Q: Which surface of the target does this minibinder cover?

A: It covers a patch of loops and neighbouring helices on 2-oxo-4-hydroxy-4-carboxy-5-ureidoimidazoline decarboxylase from Actinomycetes, mainly using its own fourth helix, with help from its second.

Q: The target sequence is: MPLALAEFNSAPAAELRPTLTACLAVPRWVDTVLEGRPYADFAALSKAADSATPLRRNEIRDAIAAHPRIGERPTSKGSDADWSRSEQSGVDNADEFAAANAEYEARFGHVFLVCASGRSGEELLANLRSRLGNDPETELDVAGAELAKIAQLRLAKAVTA

The starting binder is: SYKMMLKIVSNMSDKELYKFLQFLSEYGKIVAKNGTKEDAEIIKLILRVLKELKKSGGDMDPYVEQYLYVIIDQLEKVLKIVEENN

Here is the predicted structure of the unmutated complex.
């Protein structure tokens, strides 16, 4: 249940930490948001949250590691023949997405994260395929930028003007 | 009915929703090959529910949300195929 901004501004910091950590599991970001209170409007809150970005690489690794995995995921590393034949049909995009995610996790050692808002499923799959080609440190920085976007959307749902 | 399905799906945990979306992917692949007009109507209902869930985004696990978007696109393509074949 979202908090009104006035309520957010006056609530004890300890009561808000779980909500803010759910937005982004980066203690420095959470502290930055709490320490900037009171905020005149949501735009001020959003700007303060952005002042803690870009995230440091160790913060990004920790934030990603805090994400629980969702059940068992299929691995398709050894069976990518269907992958090339089905690329343009679109009726098995979910299989392609799952397989590409498994490849991403194997290569980078962490789950794939992208801010889905404003993107189609095809754009998300294309984003994933493109990022598979990044060097690991570049990819970590990209993942961190996506985490920051996700954090802003979550903050907007948690605090209402 | 739409309202019933939306209520059920909206109350799913992230794990339950992910399993449901996996089921929908398998259903869509079957229907793309052998789907009927009745399947097209079922897919339309499902798409309406999933698109409403998409509007509420930001509360679900980011991986599940991405998968939801991919499934919506997949089912839209399946629907087009089934409608063209019937």
């Amino acid at each position: 249940m979202p908090l009104a901004l006035a309520e957010f501004n006056s609530a004890p910091a300890a009561e808000l930490r779980p909500t803010l950590t759910a937005c982004l599991a980066v203690p420095r970001w959470v502290d930055t948001v709490l320490e900037g209170r009171p905020y005149a409007d949501f735009a001020a809150l959003s700007k303060a949250a952005d002042s803690a970005t870009p995230l440091r690489r160790n913060e990004i690794r920790d934030a990603i590691a805090a994400h629980p995995r969702i059940g068992e995921r299929p691995t398709s590393k050894g069976s990518d023949a269907d992958w090339s034949r089905s690329e343009q049909s679109g009726v098995d995009n979910a299989d392609e997405f799952a397989a590409a995610n498994a490849e991403y996790e194997a290569r980078f050692g962490h789950v794939f994260l992208v801010c889905a808002s404003g993107r189609s499923g095809e754009e998300l799959l294309a984003n994933l395929r493109s990022r598979l080609g990044n060097d690991p440190e570049t990819e970590l920085d990209v993942a961190g930028a996506e985490l920051a976007k996700i954090a802003q959307l979550r903050l907007a749902k948690a605090v209402t003007a | 009915s739409y309202k019933m399905m939306l209520k059920i799906v909206s109350n799913m945990s992230d794990k339950e929703l992910y399993k449901f979306l996996q089921f929908l992917s398998e259903y869509g692949k079957i229907v793309a090959k052998n789907g009927t007009k009745e399947d097209a109507e079922i897919i339309k209902l499902i798409l309406r529910v999933l698109k409403e869930l998409k509007k509420s985004g930001g509360d679900m696990d980011p991986y599940v949300e991405q998968y939801l978007y991919v499934i919506i696109d997949q089912l839209e393509k399946v629907l087009k195929i089934v409608e063209e074949n019937n």

Each trial changes the template, the best binder so far. Where do the outcomes come from?

A: Structures and effects alike are computed from models of the interface, not measured.

Q: What does Y67->R + Y69->K do in the first trial?

A: It is predicted to impair binding severely. In the fourth helix, Y67 lies against target A94 and F97, and Y69 against target A116 and L124. Charged replacements probably suit these nonpolar partners poorly, but no reliable bound arrangement emerges.

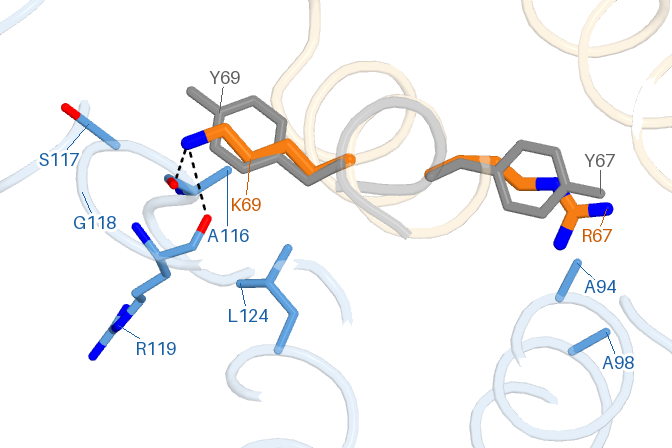
Y67->R and Y69->K near target A94, A116 and L124, with old side chains gray, new ones orange and target residues blue. Each close-up shows one of several predicted models, with close polar atoms joined by dashes; the description keeps to bonds found in a majority of the models.

Q: And Y18->F + K77->L?

A: The predicted effect is negative. F18, in the second helix, still meets target I70. L77 reaches target G90 and V91 but cannot keep lysine's salt bridge to target E122, a plausible cost.

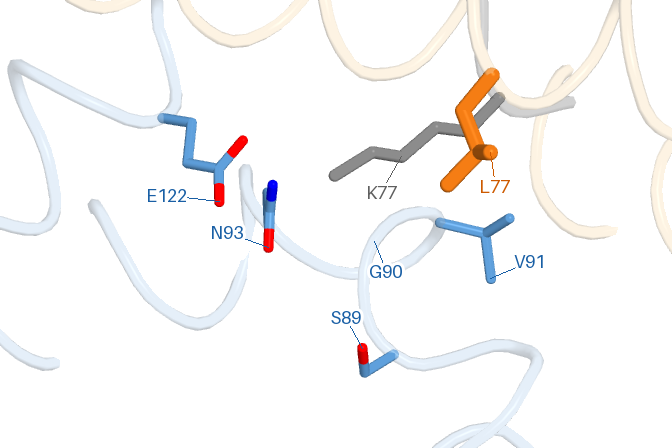
K77->L beside target G90, V91 and E122.

Q: What about K29->E + A32->Q + E65->K + Q74->S?

A: Predicted binding suffers greatly, and the binder's placement is uncertain. Originally, K29 pairs with target D95, A32 meets target V91, E65 meets target A116, and Q74 hydrogen-bonds to the backbone of target V91 and A94. Glutamate could repel that aspartate, and serine may be too short for those bonds.

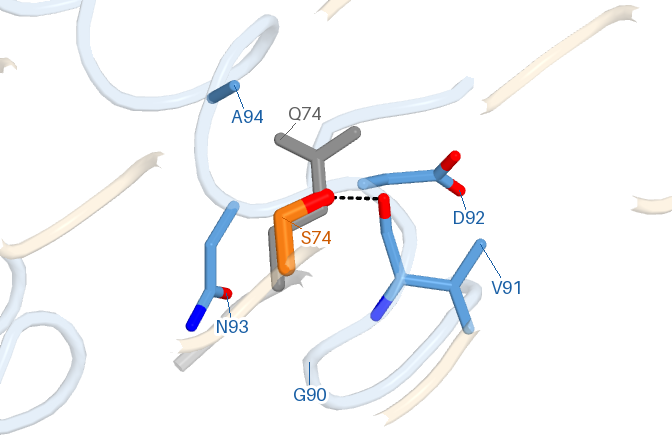
Q74->S near target V91 and A94.

Q: How does E26->K + Y63->F + Y67->K + K77->Q fare?

A: It is predicted to impair binding. Binder 26 no longer sets an acid near target D95, but the salt bridge from 77 to target E122 disappears. F63 loses tyrosine's contact with target F97, and K67 only grazes that ring. These losses may outweigh any relief from repulsion.

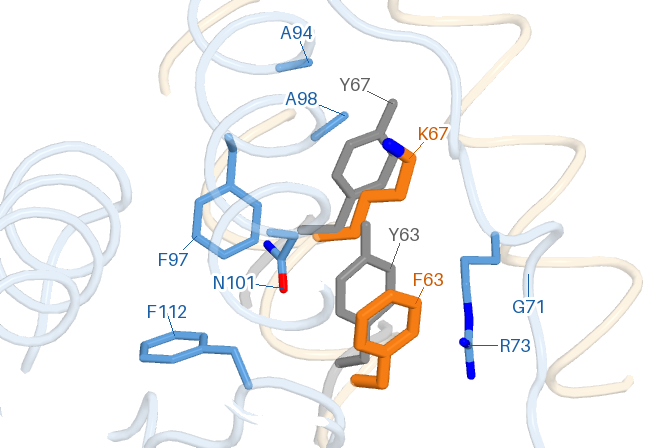
Y63->F and Y67->K around target A94, F97 and N101.

Q: Next is P62->E + Y67->F.

A: This pair is predicted to improve binding and enters the template. Near the start of the fourth helix, E62 trades proline's contacts with target H67 and L113 for target I150 and a salt bridge to target R154. F67, lacking the hydroxyl, keeps target A94 but leaves target F97. Neither change can be credited alone.

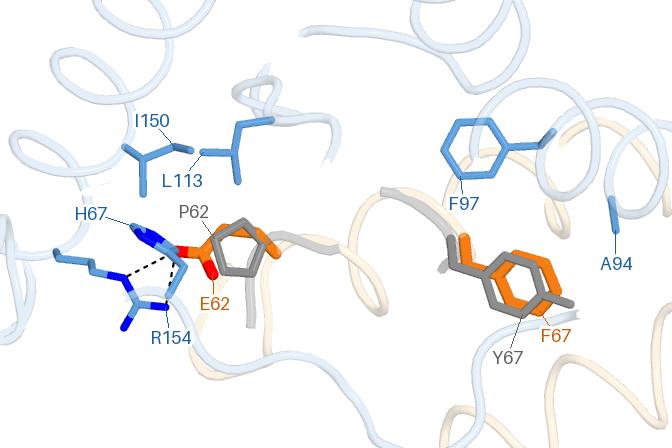
P62->E and Y67->F with target H67, A94, F97 and R154.

Q: What follows from V70->A + V78->A?

A: The effect on predicted binding is negative. In the fourth helix, A70 keeps target N93 and F97 but loses target G121, while A78 hardly reaches target V91. Alanine probably leaves space that valine fills.

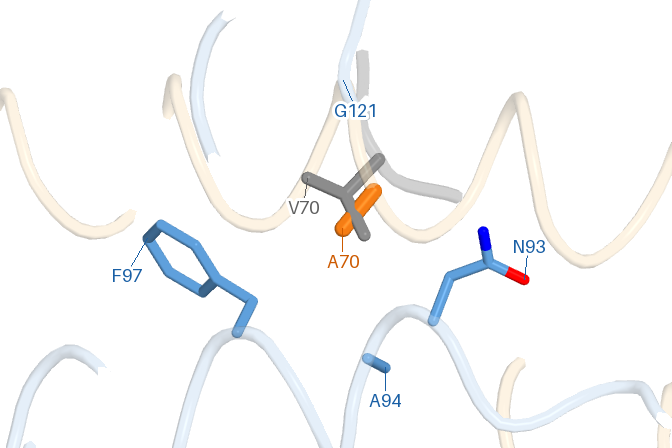
V70->A among target N93, F97 and G121.

Q: And E62->P + I81->F?

A: Binding is predicted to weaken. Proline gives up the salt bridge to target R154 and returns to target H67 and L113. Late in the same helix, F81 loses isoleucine's faint contact with target V91. Either change could be responsible.

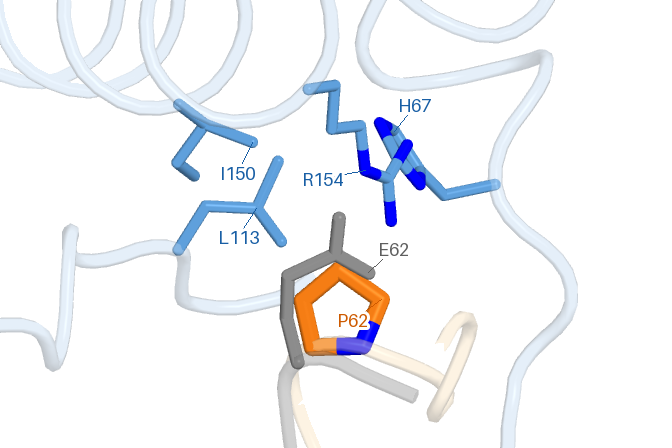
E62->P near target H67, L113 and R154.

Q: What about G58->I + E62->P?

A: Here the predicted effect is positive, and both are carried forward. In the loop before the fourth helix, I58 loses glycine's backbone hydrogen bond to target K157. P62 now nestles against target H67, I150 and R154. Binder D61 gains a hydrogen bond to target H67, and binder Y63 shifts from target F97 and N101 to I70 and V111. Since proline also appears in the previous trial, the difference may lie in isoleucine reshaping the loop or in leaving binder I81 alone.

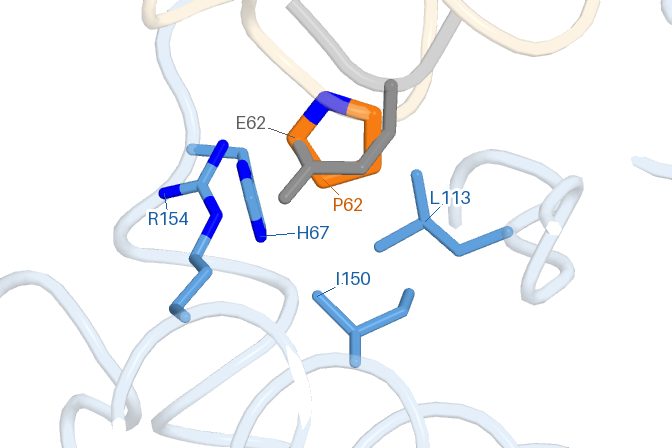
E62->P beside target H67, I150 and R154.

Q: How about E26->R + Y69->W + V70->F + D73->E?

A: A large loss of binding is predicted, with no dependable model of the complex. Binder E26 sits near target D95, while Y69, V70 and D73 line the target surface around A116, F97 and G121. Enlarging all three may crowd this close fit.

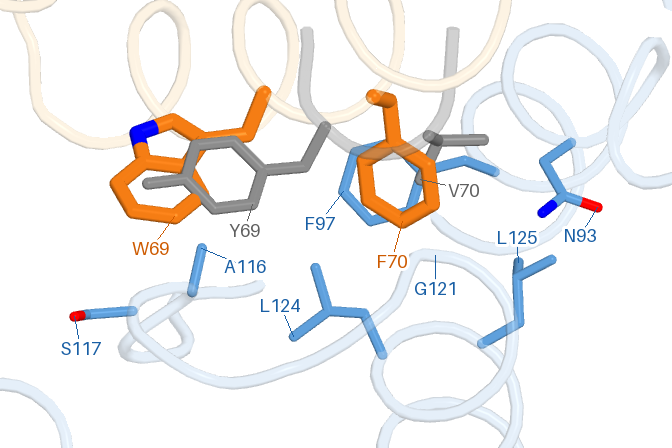
Y69->W and V70->F near target F97, A116, G121 and L124.

Q: What does K29->A + D59->A + D61->S + I71->L do?

A: It is predicted to impair binding. A29 loses the salt bridge to target D95, and S61, in the loop, loses the hydrogen bond to target H67, both plausible costs. Binder 59 stays clear of the target, and 71 still only skims target A94.

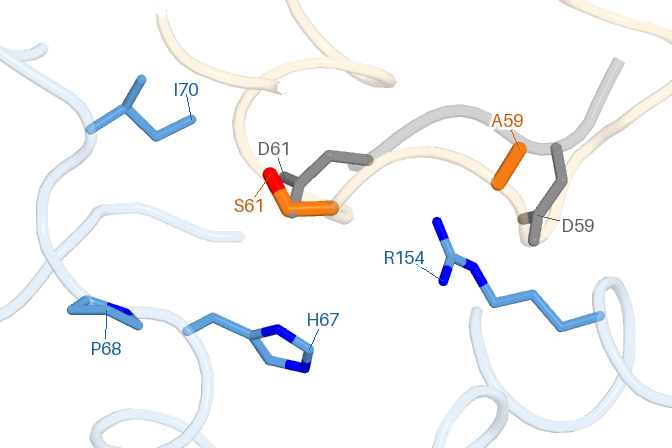
D59->A and D61->S near target H67, I70 and R154.

Q: And E26->D + K77->M?

A: The predicted effect is strongly negative. D26 withdraws from target D95. M77 keeps contact with target G90 but, being neutral, loses the salt bridge to target E122. Leucine and glutamine lose it too, suggesting that the charge matters, though each comes with other changes.

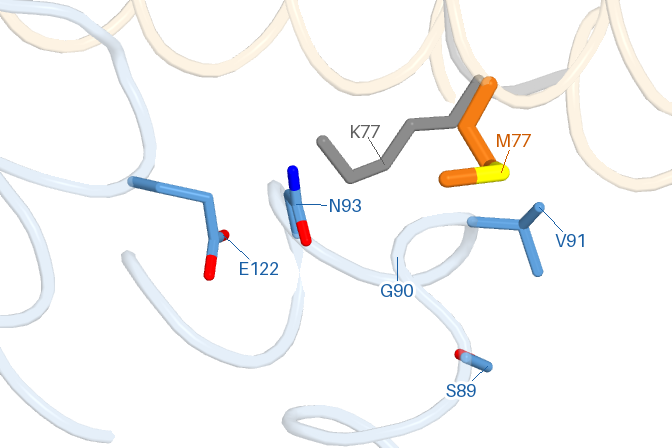
K77->M beside target G90 and E122.

Q: What happens with A32->E + D61->W?

A: Predicted binding falls sharply. E32, in the second helix, brings a charge against uncharged target G90 and V91. W61 meets target P68 and I70 but loses the hydrogen bond to target H67, and binder P62 leaves target I150 and R154. The bulky ring may displace the loop.

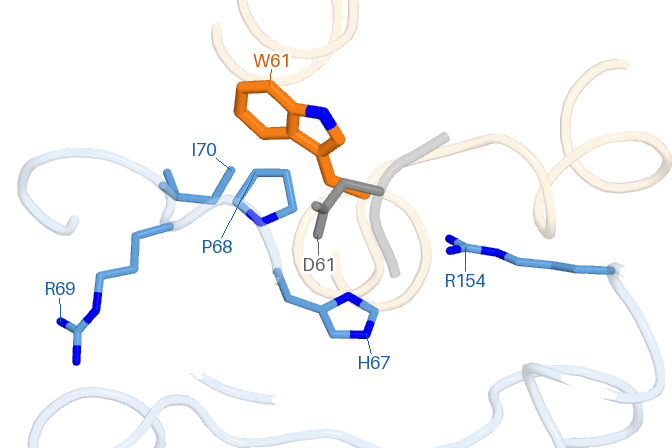
D61->W near target H67, P68 and I70.

Q: Next, K33->F + Y69->I.

A: These are predicted to impair binding greatly. Binder 33 has no lasting target contact either way. I69 keeps target A116 and L124, exchanging S117 for S120, while binder Q66 loses its hydrogen bond to the backbone of target F112. With lysine and tryptophan also in unfavorable trials, tyrosine's particular shape may suit position 69.

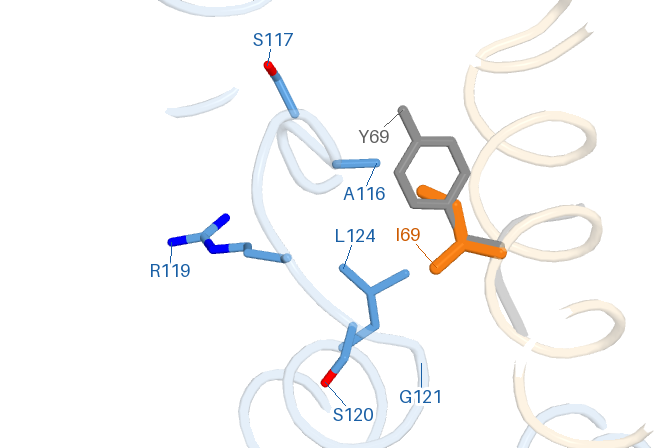
Y69->I among target A116, S117, S120 and L124.

Q: What about K29->F + G57->Q + D59->T + Q66->T?

A: The predicted effect is heavily negative. F29 abandons the salt bridge with target D95 and meets target R85, while loop positions 57 and 59 make only glancing contact. T66 stays against target F97 and V114 but loses glutamine's hydrogen bonds to the backbone of target F112 and V114, probably for lack of reach.

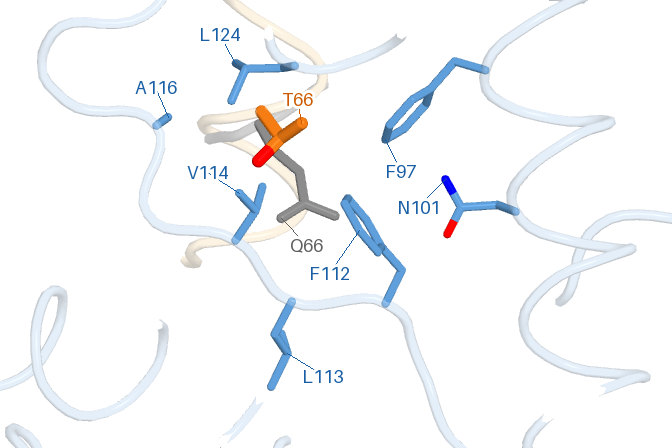
Q66->T near target F97, F112 and V114.

Q: And K3->E + K7->S + D14->N + D73->T?

A: This set is predicted to improve binding and joins the template. Binder 3 and 7, in the first helix, lie away from the target, and 14 still just brushes target I70. T73 removes an acid beside target E122, and its hydrogen bond moves from that residue's backbone to that of target G121. Reduced repulsion is a likely explanation, though no trial isolates it.

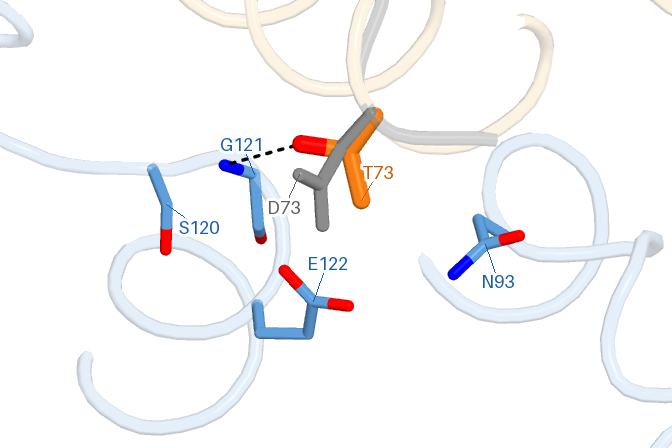
D73->T beside target G121 and E122.

Q: What does Y27->W + K54->A do?

A: It is predicted to impair binding markedly. Neither original residue, in the second and third helices, holds a target contact, and A54 only grazes target K157. Binder D61 loses its hydrogen bond to target H67, but the contacts do not explain so large an effect.

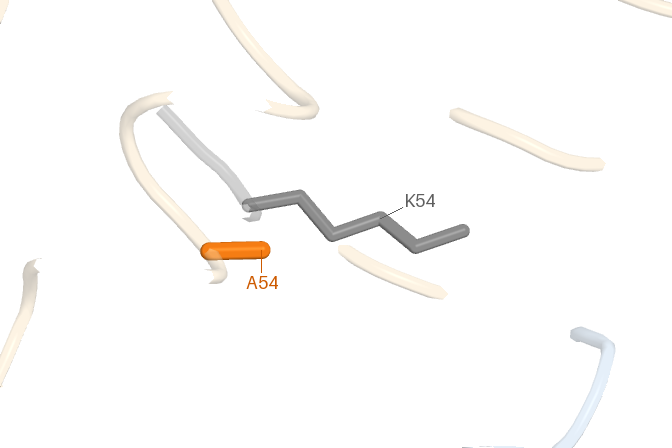
K54->A, with no target residue close enough to be drawn.

Q: Which design is best overall?

A: The one carrying K3->E + K7->S + D14->N + G58->I + Y67->F + D73->T, with proline restored at 62. Its predicted binding is far better than the starting binder's, and its interface is modelled with confidence.

Its sequence is: SYEMMLSIVSNMSNKELYKFLQFLSEYGKIVAKNGTKEDAEIIKLILRVLKELKKSGIDMDPYVEQFLYVIITQLEKVLKIVEENN

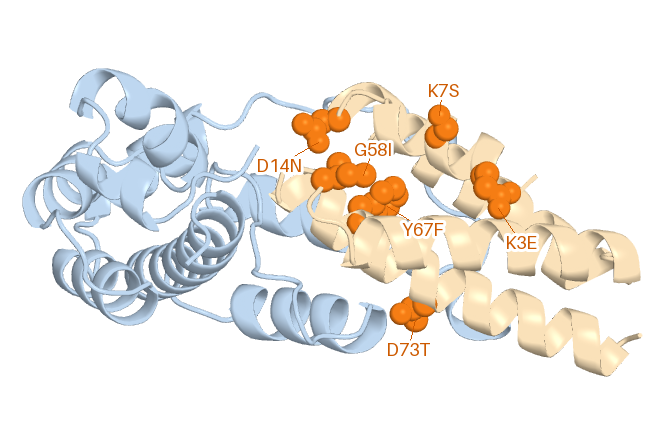
The final complex, with the target pale blue, the binder pale orange and side chains that differ from the start as orange spheres.

Q: What does this target want from a binder?

A: The predictions favor a closely fitting fourth helix: aromatic rings at binder 63, 67 and 69, valines at 70 and 78, and glutamines at 66 and 74 to hydrogen-bond with the target's backbone. They favor lysines at binder 29 and 77 for target D95 and E122, a small neutral polar residue at 73, and aspartate at 61 for target H67. Binder 62 accepts proline or glutamate, depending on context.

They disfavor positive charges at binder 67 and 69, added bulk at 61 and 70, shorter side chains at 66, 70, 74 and 78, and losing either lysine's charge. Because the changes come in groups, each preference remains an inference.